# Shaping an antibody against a Moraxella DUF2218 protein

An arginine on a helix of the DUF2218 domain-containing protein from Moraxella reaches toward the acidic side chains of an antibody Fv. Around it lie histidines, other basic residues and a hydrophobic patch. All structures and binding outcomes described here are computed, not measured.

Target: MPKTTIQTNQAARIAKRLTNHFKHKVTVTKTDMGYFVNMAGADVTFTPTDNELHIEYVRNESTDSPERPYDEERLRFVITDHLDRMAGETFEYHWSE

Starting Fv: VH: QVQLQESGAEVMKPGASVKISCKATGYSITESYMEWMKQRPGGGLEYIGEIHLGFFIAYYNEKFKGKATFTADTSSNTAYMQLSSLTSEDSAVYYCARHTVSSHYWGQGTTLTVSS VL: DIELTQSPATLSVTPGDSVSLSCRASQSVSDFLHWYQQKSHEPPRLLIKYATRLQSGIPSRFSGSGSGTDFTLSINSVETEDFGMYFCGQSEYYPHTFGGGTKLEIK

The two are predicted to dock like this:
């Protein structure tokens, strides 16, 4: 399961702000631990803690878009670009499996 | 250098539609949000909404839902905003803008005049 | 929607004066408050981003302070090129909103 972690003491605010943006286009579900987002081709989980924001996603072929084939690098870019914008700062991202 | 070039001034009749273009140079429009603003004479700025053209994630200010529609032609690196069912209340200057954490660029503005 | 109230509406000064412009939000916008300058027949120009960060290319006589609900744009020793309209804008909540502006004019 691909994942990345960013260091921030504003993780809860960033996650809430990010998912409030995404709810205009996709399904967002608040969970006990954070937020679950159904994107085309993947399901993304945002889990804030006091000093970290954890992001992970899993492939979901049942939500693929025939107009926009799944592109994992594009998905990663869209996630990280939105995180930077919502935080008002540029983070360094390292994705791991 | 990043530049946003908007289409020229438009004079339209009530009830018509208009499509304002915003051509980007110096970056790909699929890399970030394009924002759209309205400014009436003597008035402040109004946020119409924004769209991320790499994933087609858009927000429309409720005030402009049904009025404004964002589209793009990625092959020409051009964003568009269509305004429908024009009235005199739509007469304004319209701006496209690209805002990132580190940079900020506005188009030069498109003046729209709606008169019968 | 977040209402941004700018004061004063007009500020008349002589070049060389130092001035402060106020922006007050109807609820906290954290530091997602930005300041813009607009001269006649031009698009707005970003001066200060995220309440306090000077935008690249903007003279250091401009500075921003505040967080939450109360924000200030300061201009130390106003120059003739600084006359025009000043707006604050917030990006913490959708829809993003702008203040009504402060006109900085020559006395």
């Amino acid at each position: 399961m691909p994942k990345t972690t960013i260091q921030t003491n504003q993780a809860a605010r960033i996650a809430k702000r990010l998912t409030n943006h995404f709810k205009h286009k996709v399904t967002v579900t608040k969970t006990d631990m954070g937020y679950f987002v159904n994107m085309a081709g993947a399901d993304v989980t945002f889990t804030p803690t006091d000093n970290e924001l954890h992001i992970e996603y899993v492939r979901n072929e049942s939500t693929d878009s025939p107009e926009r084939p799944y592109d994992e690098e594009r998905l990663r870019f869209v996630i990280t670009d939105h995180l930077d914008r919502m935080a008002g700062e540029t983070f360094e991202y390292h994705w791991s499996e | 250098q990043v530049q946003l070039q908007e289409s020229g001034a438009e004079v339209m009749k009530p009830g018509a539609s208009v499509k304002i273009s915003c051509k980007a140079t110096g970056y790909s429009i699929t890399e970030s949000y394009m924002e759209w603003m309205k400014q009436r004479p003597g008035g402040g700025l109004e946020y119409i909404g924004e769209i991320h053209l790499g994933f087609f994630i858009a927000y429309y200010n409720e005030k402009f839902k049904g009025k404004a529609t964002f589209t793009a032609d990625t092959s020409s690196n051009t964003a568009y905003m269509q305004l429908s069912s024009l009235t005199s209340e739509d007469s304004a200057v319209y701006y496209c803008a690209r805002h990132t954490v580190s940079s900020h660029y506005w188009g030069q503005g498109t003046t729209l005049t709606v008169s019968s | 929607d977040i209402e941004l109230t700018q004061s004063p509406a007009t500020l008349s000064v002589t070049p060389g004066d130092s001035v402060s412009l106020s922006c007050r939000a109807s609820q906290s916008v954290s530091d997602f408050l930005h300041w813009y300058q607009q001269k006649s027949h031009e698009p707005p120009r970003l001066l200060i981003k995220y309440a306090t960060r000077l935008q690249s290319g903007i003279p250091s006589r401009f500075s921003g302070s505040g967080s939450g609900t109360d924000f200030t744009l300061s201009i130390n020793s106003v120059e003739t090129e600084d006359f025009g309209m000043y707006f604050c804008g917030q990006s913490e909540y959708y829809p993003h909103t702008f203040g009504g502006g402060t006109k900085l004019e020559i006395k």

Binder residues carry H: for the heavy chain or L: for the light chain, and target residues have no prefix. Numbering is sequential along each chain. The arginine is Arg85, and its salt-bridge partners are H:Glu35 and H:Glu50. Each mutant is built from and compared with the working design, the best one so far.

## Across the heavy and light loops

The mutant combining H:p.Gly54Tyr, H:p.Tyr59Arg and L:p.Phe32Tyr is predicted to be far less able to bind. Beforehand, H:Gly54 grazes Arg74, H:Tyr59 rests on His24, and L:Phe32 meets Arg17, Met86 and Gly88. The mutant has no reliable pose, so contacts cannot show which substitution is responsible.

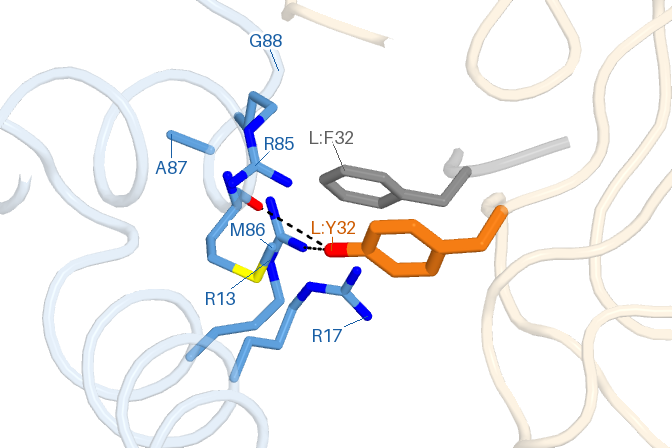
L:p.Phe32Tyr near Arg17, Met86 and Gly88, with the old side chain gray, the new one orange and target residues blue. Only one of the repeated predictions is pictured each time, with dashes for its possible hydrogen bonds; a bond that most other predictions lack is treated as absent in the text.

The prediction for H:p.Ile57Tyr, H:p.Val101Ile and L:p.Ser30Gln together is strongly affinity-reducing. H:Ile57 originally lies against Lys25 and H:Val101 against Asp84, Gly88 and Glu89, while L:Ser30 has no lasting partner. Every replacement is larger, so crowding is plausible, but the mutant cannot be placed confidently enough to tell.

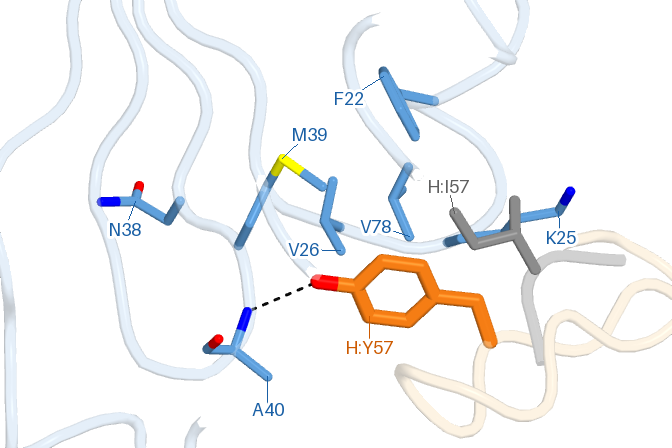
H:p.Ile57Tyr beside Phe22, Lys25 and Met39.

If H:p.Phe55Asp, H:p.Ile57Phe and L:p.Glu92Thr are introduced, binding is expected to weaken greatly. They remove a ring from Met39 and Val78, enlarge the neighbor of Lys25 and take away the charge paired with Arg17. No dependable pose emerges, and the starting Fv remains the working design.

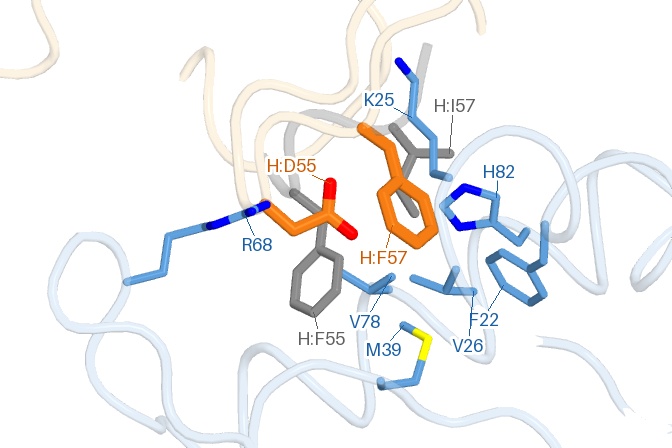
H:p.Ile57Phe and H:p.Phe55Asp near Lys25, Met39 and Val78.

In the calculations, combining H:p.Tyr33Phe, H:p.Leu53Val and L:p.Tyr94Leu appears to boost binding greatly. H:Phe33 stays against Arg85 but gives up the tyrosine's hydrogen bond and packing with His82. H:Val53, like the leucine, makes no persistent contact. L:Leu94 keeps His21 and adds His24, while H:Glu50 settles against Lys25. Leucine may fit the histidines better, though no substitution can be credited alone. All three enter the working design.

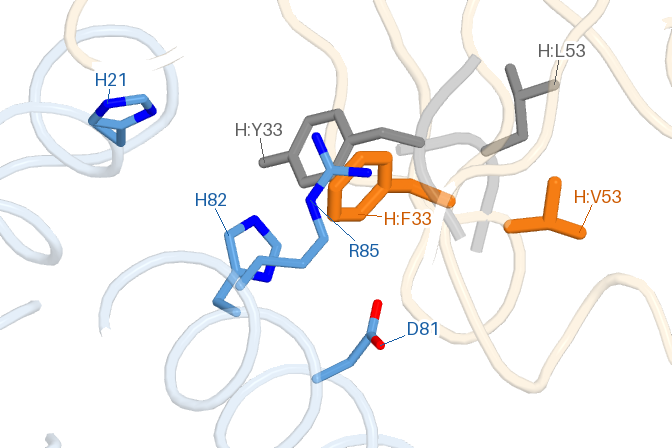
H:p.Tyr33Phe and H:p.Leu53Val, shown with Asp81, His82 and Arg85.

## The Val78 patch and the histidines near Lys25

The H:p.Phe55Met mutant seems, as modelled, to bind far less strongly than the working design. In CDR-H2, the phenylalanine now nestles among Met39, Ala40, Arg74, Leu75 and Val78. Methionine loses Met39 and Ala40, suggesting that hydrophobicity is not enough and that a flat ring spans the patch better.

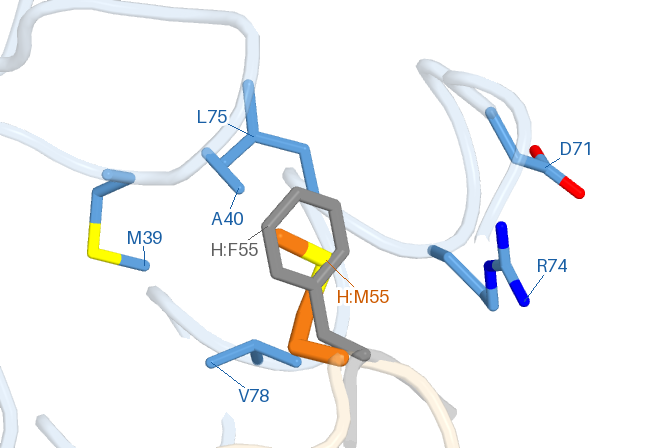
H:p.Phe55Met among Met39, Ala40, Leu75 and Val78.

With H:p.Phe55Asp alone, predicted binding suffers severely. Aspartate retains only Val78, and H:Glu50 and H:Tyr59 stop packing against Lys25, although L:Phe32 gains Gly88. A short carboxylate probably pays to shed water here while covering little nonpolar surface.

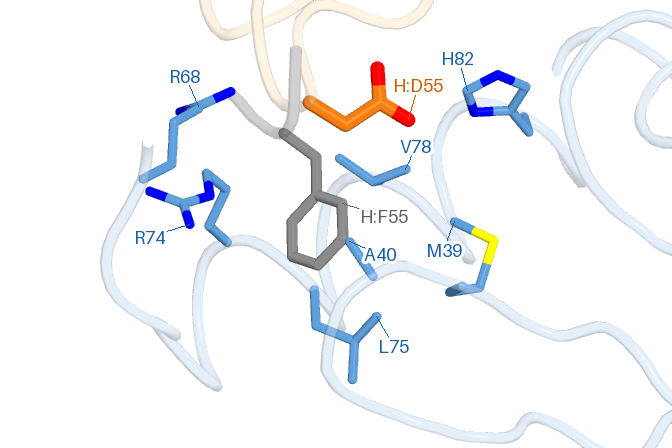
H:p.Phe55Asp with Met39, Arg74 and Val78.

L:p.Leu94Asn is predicted to leave the Fv far less able to bind. This CDR-L3 position trades packing against His21 and His24 for a hydrogen bond to His21, and the pose shifts. Contacts form with Glu73, Arg74 and Phe77, but the salt bridges from H:Glu35 to Arg85 and H:Glu50 to Lys25 break. Leucine's nonpolar bulk may help hold the Fv in register.

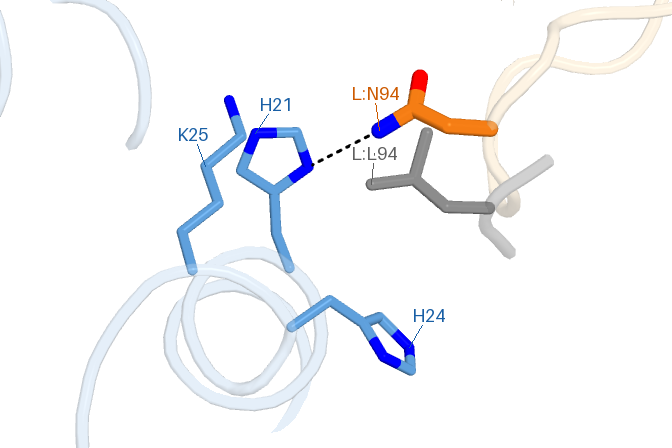
L:p.Leu94Asn beside His21, His24 and Lys25.

The computed verdict on H:p.Ile57Trp is strongly affinity-reducing. Isoleucine touches Lys25 and Met39, and tryptophan adds Phe22, Val26 and Val78. However, H:Glu50 and H:Tyr59 lose their packing against Lys25. The indole may gain its wider reach at its neighbors' expense, and isoleucine stays.

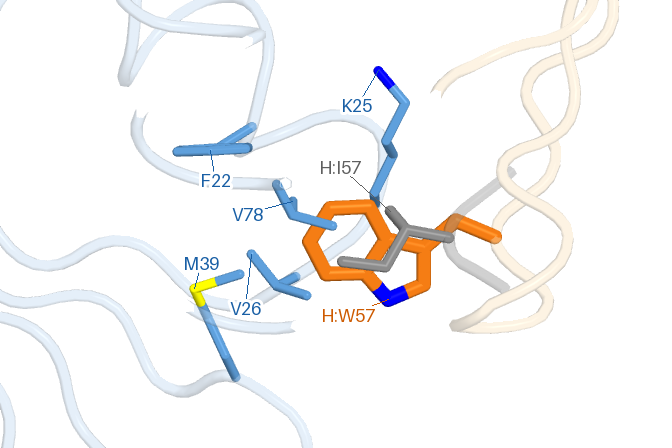
H:p.Ile57Trp among Phe22, Lys25, Val26, Met39 and Val78.

## Around Arg68 and Arg17

If H:p.Phe56Tyr is introduced, binding is expected to stay about the same. Either ring lies against Arg68 in a target loop, and the added hydroxyl finds no evident partner. The substitution is not kept.

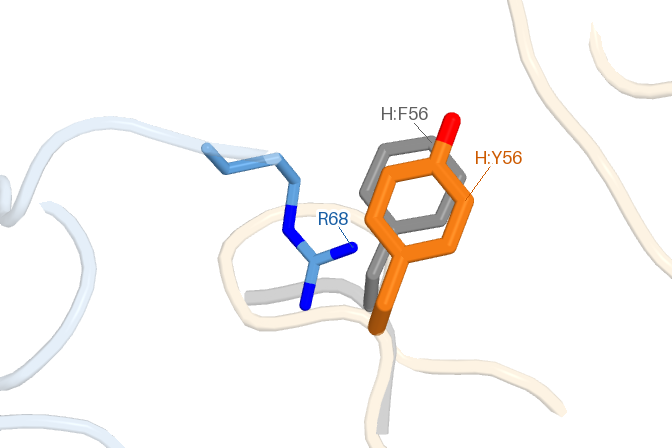
H:p.Phe56Tyr next to Arg68.

By calculation, the combination of H:p.Phe56Met, L:p.Phe32Met and L:p.Glu92Ser appears to compromise binding badly. H:Met56 only brushes Arg68, L:Met32 loses Ala87, and L:Ser92 gives up both the Arg17 salt bridge and a backbone hydrogen bond to His21. L:Ser30 and L:Asp31 pick up Arg17, but heavy-chain contacts to Arg85, Lys25 and Val78 are lost. The cost cannot be assigned to one substitution.

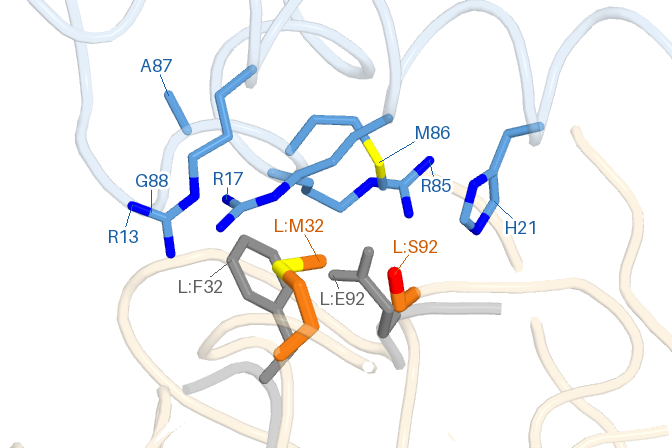
L:p.Phe32Met and L:p.Glu92Ser near Arg17, His21 and Met86.

## The Phe77 helix and its surroundings

The H:p.His52Tyr mutant seems to bind more strongly in the prediction, and it becomes the working design. Histidine contacts Val78 and Asp81, whereas tyrosine lies against Phe77 and Val78. The larger ring probably suits this hydrophobic stretch of helix, enough to outweigh losing the salt bridge from H:Glu35 to Arg85.

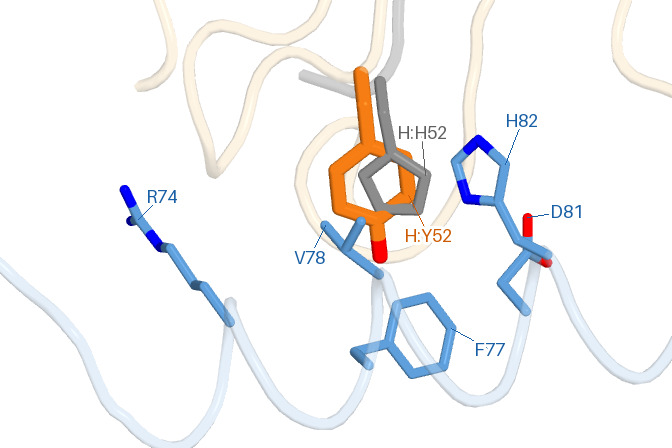
H:p.His52Tyr beside Phe77, Val78 and Asp81.

As for H:p.Glu31Arg, computed binding is essentially unaffected. Glutamate at this CDR-H1 position only skims Phe77, and arginine only skims Glu73 and Phe77. Such a peripheral site apparently tolerates either charge, and glutamate stays.

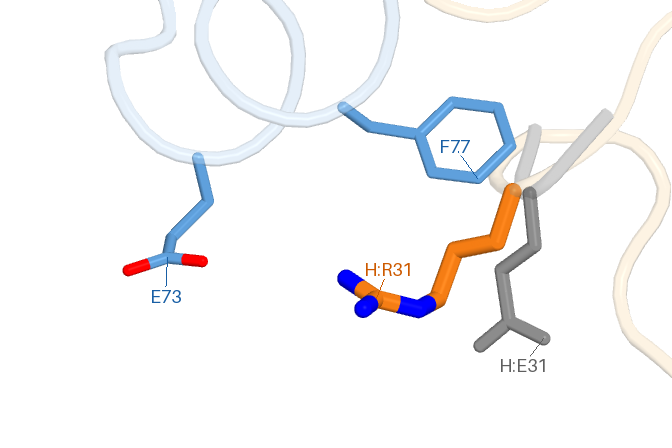
H:p.Glu31Arg near Glu73 and Phe77.

H:p.Tyr59Ile is expected to leave the Fv much less able to bind. Tyrosine covers His24 and Lys25, but isoleucine reaches only His24. H:Glu50 also lets go of Lys25, and H:Tyr52 of Phe77. Renewed contacts with His82 and Arg85 do not compensate, suggesting that the ring helps position Lys25 for its salt bridge.

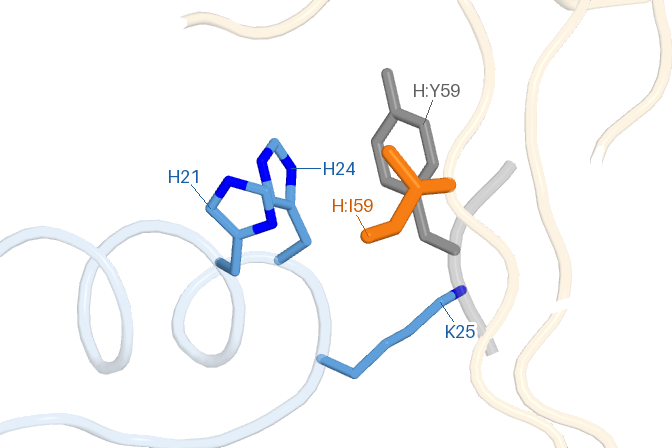
H:p.Tyr59Ile with His21, His24 and Lys25.

The prediction for H:p.Phe55Glu is affinity-reducing. Glutamate forms a salt bridge with Arg74 and still touches Val78, but it abandons Met39, Ala40 and Leu75, while H:Thr30 loses Arg74. The ion pair seems to repay only part of the lost hydrophobic packing.

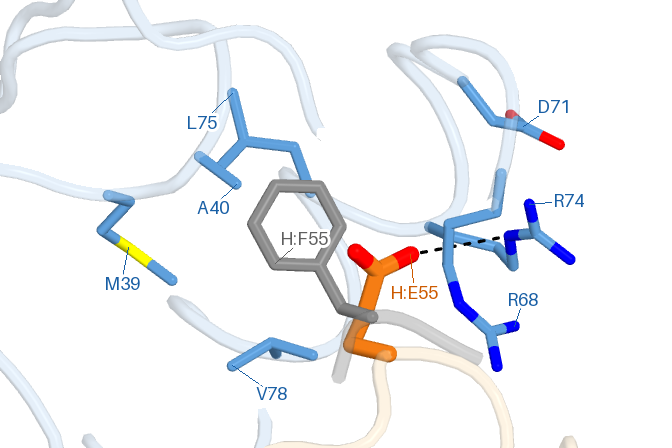
H:p.Phe55Glu among Met39, Arg74, Leu75 and Val78.

## Where the target's helices meet its loops

If L:p.Phe32Arg is introduced, modelled binding stays about level. Phenylalanine sits against Arg17, Met86 and Ala87. Arginine hydrogen-bonds to the backbone of Met86 and Ala87, and nearby light-chain residues gain hydrogen bonds too. However, it brings positive charge close to Arg17, and H:Tyr52 loses Phe77. These effects may cancel, and phenylalanine is retained.

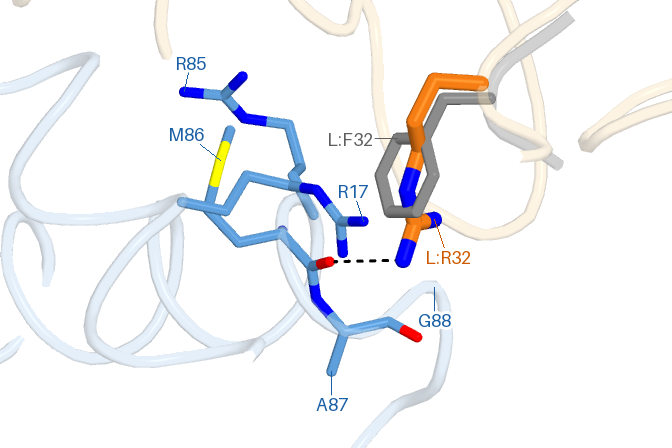
L:p.Phe32Arg beside Arg17, Met86 and Ala87.

In the calculations, H:p.Phe56Trp appears to boost binding, and it joins the working design. The partner is still Arg68, but an indole offers a broader, more electron-rich face, which may suit arginine better than phenylalanine or tyrosine does. Elsewhere, H:Phe33 meets His82, H:Glu35 regains Arg85, and H:Tyr52 hydrogen-bonds to the Phe77 backbone, so part of the benefit may be indirect.

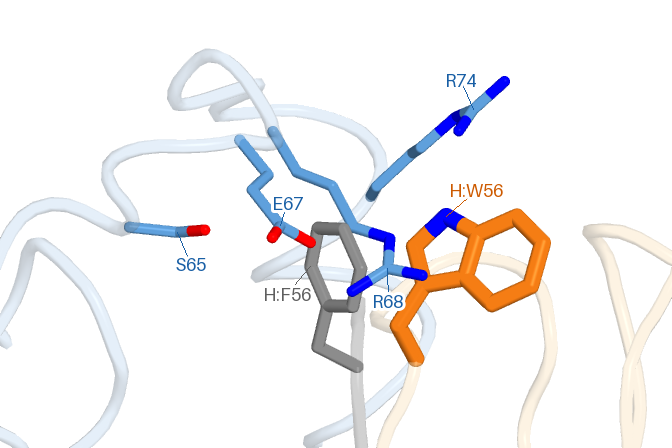
H:p.Phe56Trp near Glu67, Arg68 and Arg74.

The H:p.Phe55Trp mutant seems, as modelled, to bind less strongly than the working design. Tryptophan keeps most of the phenylalanine's partners, reaches Tyr70 and hydrogen-bonds to the Ala40 backbone. The light chain gains contacts with Gly88 and Arg85, but H:Tyr52 loses Phe77 and H:Phe33 loses Asp81. The larger ring may nudge its neighbors off the helix.

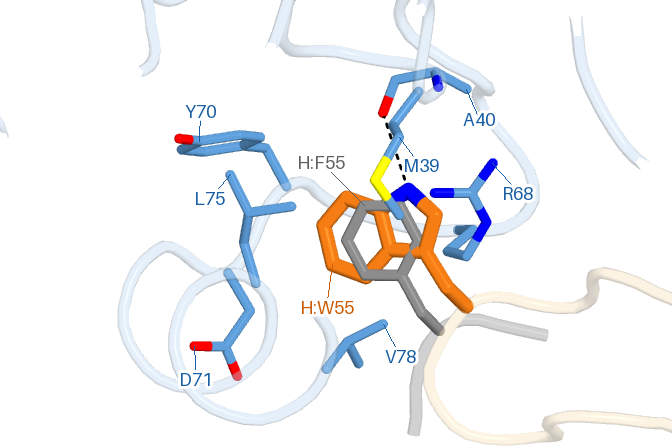
H:p.Phe55Trp among Met39, Ala40, Tyr70 and Val78.

With H:p.Gly54Phe, H:p.Phe55Arg and L:p.Glu92Arg together, predicted binding suffers severely. They add bulk near Arg74, put a charge at the hydrophobic patch and reverse the charge facing Arg17. Repulsion is plausible, but there is no trustworthy pose to confirm it, and the mutant is set aside.

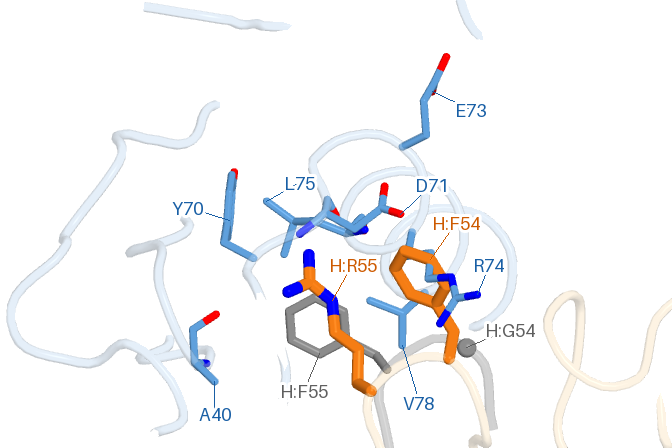
H:p.Phe55Arg and H:p.Gly54Phe laid onto the working design's pose, near Arg74, Leu75 and Val78.

## The whole interface

The best design carries H:p.Tyr33Phe, H:p.His52Tyr, H:p.Leu53Val, H:p.Phe56Trp and L:p.Tyr94Leu. It is predicted to bind far better than the starting Fv, with a confidently modelled interface.

Its sequence: VH: QVQLQESGAEVMKPGASVKISCKATGYSITESFMEWMKQRPGGGLEYIGEIYVGFWIAYYNEKFKGKATFTADTSSNTAYMQLSSLTSEDSAVYYCARHTVSSHYWGQGTTLTVSS VL: DIELTQSPATLSVTPGDSVSLSCRASQSVSDFLHWYQQKSHEPPRLLIKYATRLQSGIPSRFSGSGSGTDFTLSINSVETEDFGMYFCGQSEYLPHTFGGGTKLEIK

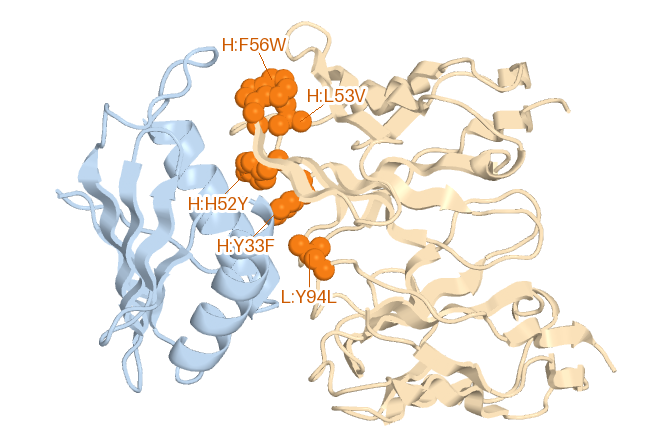
The whole complex, with the target pale blue, the binder pale orange and side chains that differ from the start as orange spheres.

The predictions favor an aromatic CDR-H2 with each ring matched to its site. H:Phe55 spans the patch from Met39 to Val78 and outperforms every replacement tried. H:Tyr52 lies along Phe77 and Val78, and in this design also hydrogen-bonds to Asp81. H:Trp56 faces Arg68, and H:Tyr59 covers His24 and Lys25. Moderately sized aliphatic side chains suit H:Ile57, beside Lys25, and L:Leu94, against His21 and His24.

Acidic partners for the target's basic residues complete the modelled interface: H:Glu35 and H:Glu50 for Arg85, H:Glu50 for Lys25, and L:Glu92 for Arg17, although none is tested alone. H:Glu31 and L:Phe32 each tolerate arginine without predicted gain.

The predictions disfavor charge in place of H:Phe55, a very bulky ring in place of H:Ile57, a small polar residue in place of L:Leu94, and changes that loosen the packing around Lys25. On this surface, they give little reward for a new hydrogen bond or salt bridge that comes at the cost of well-fitted packing.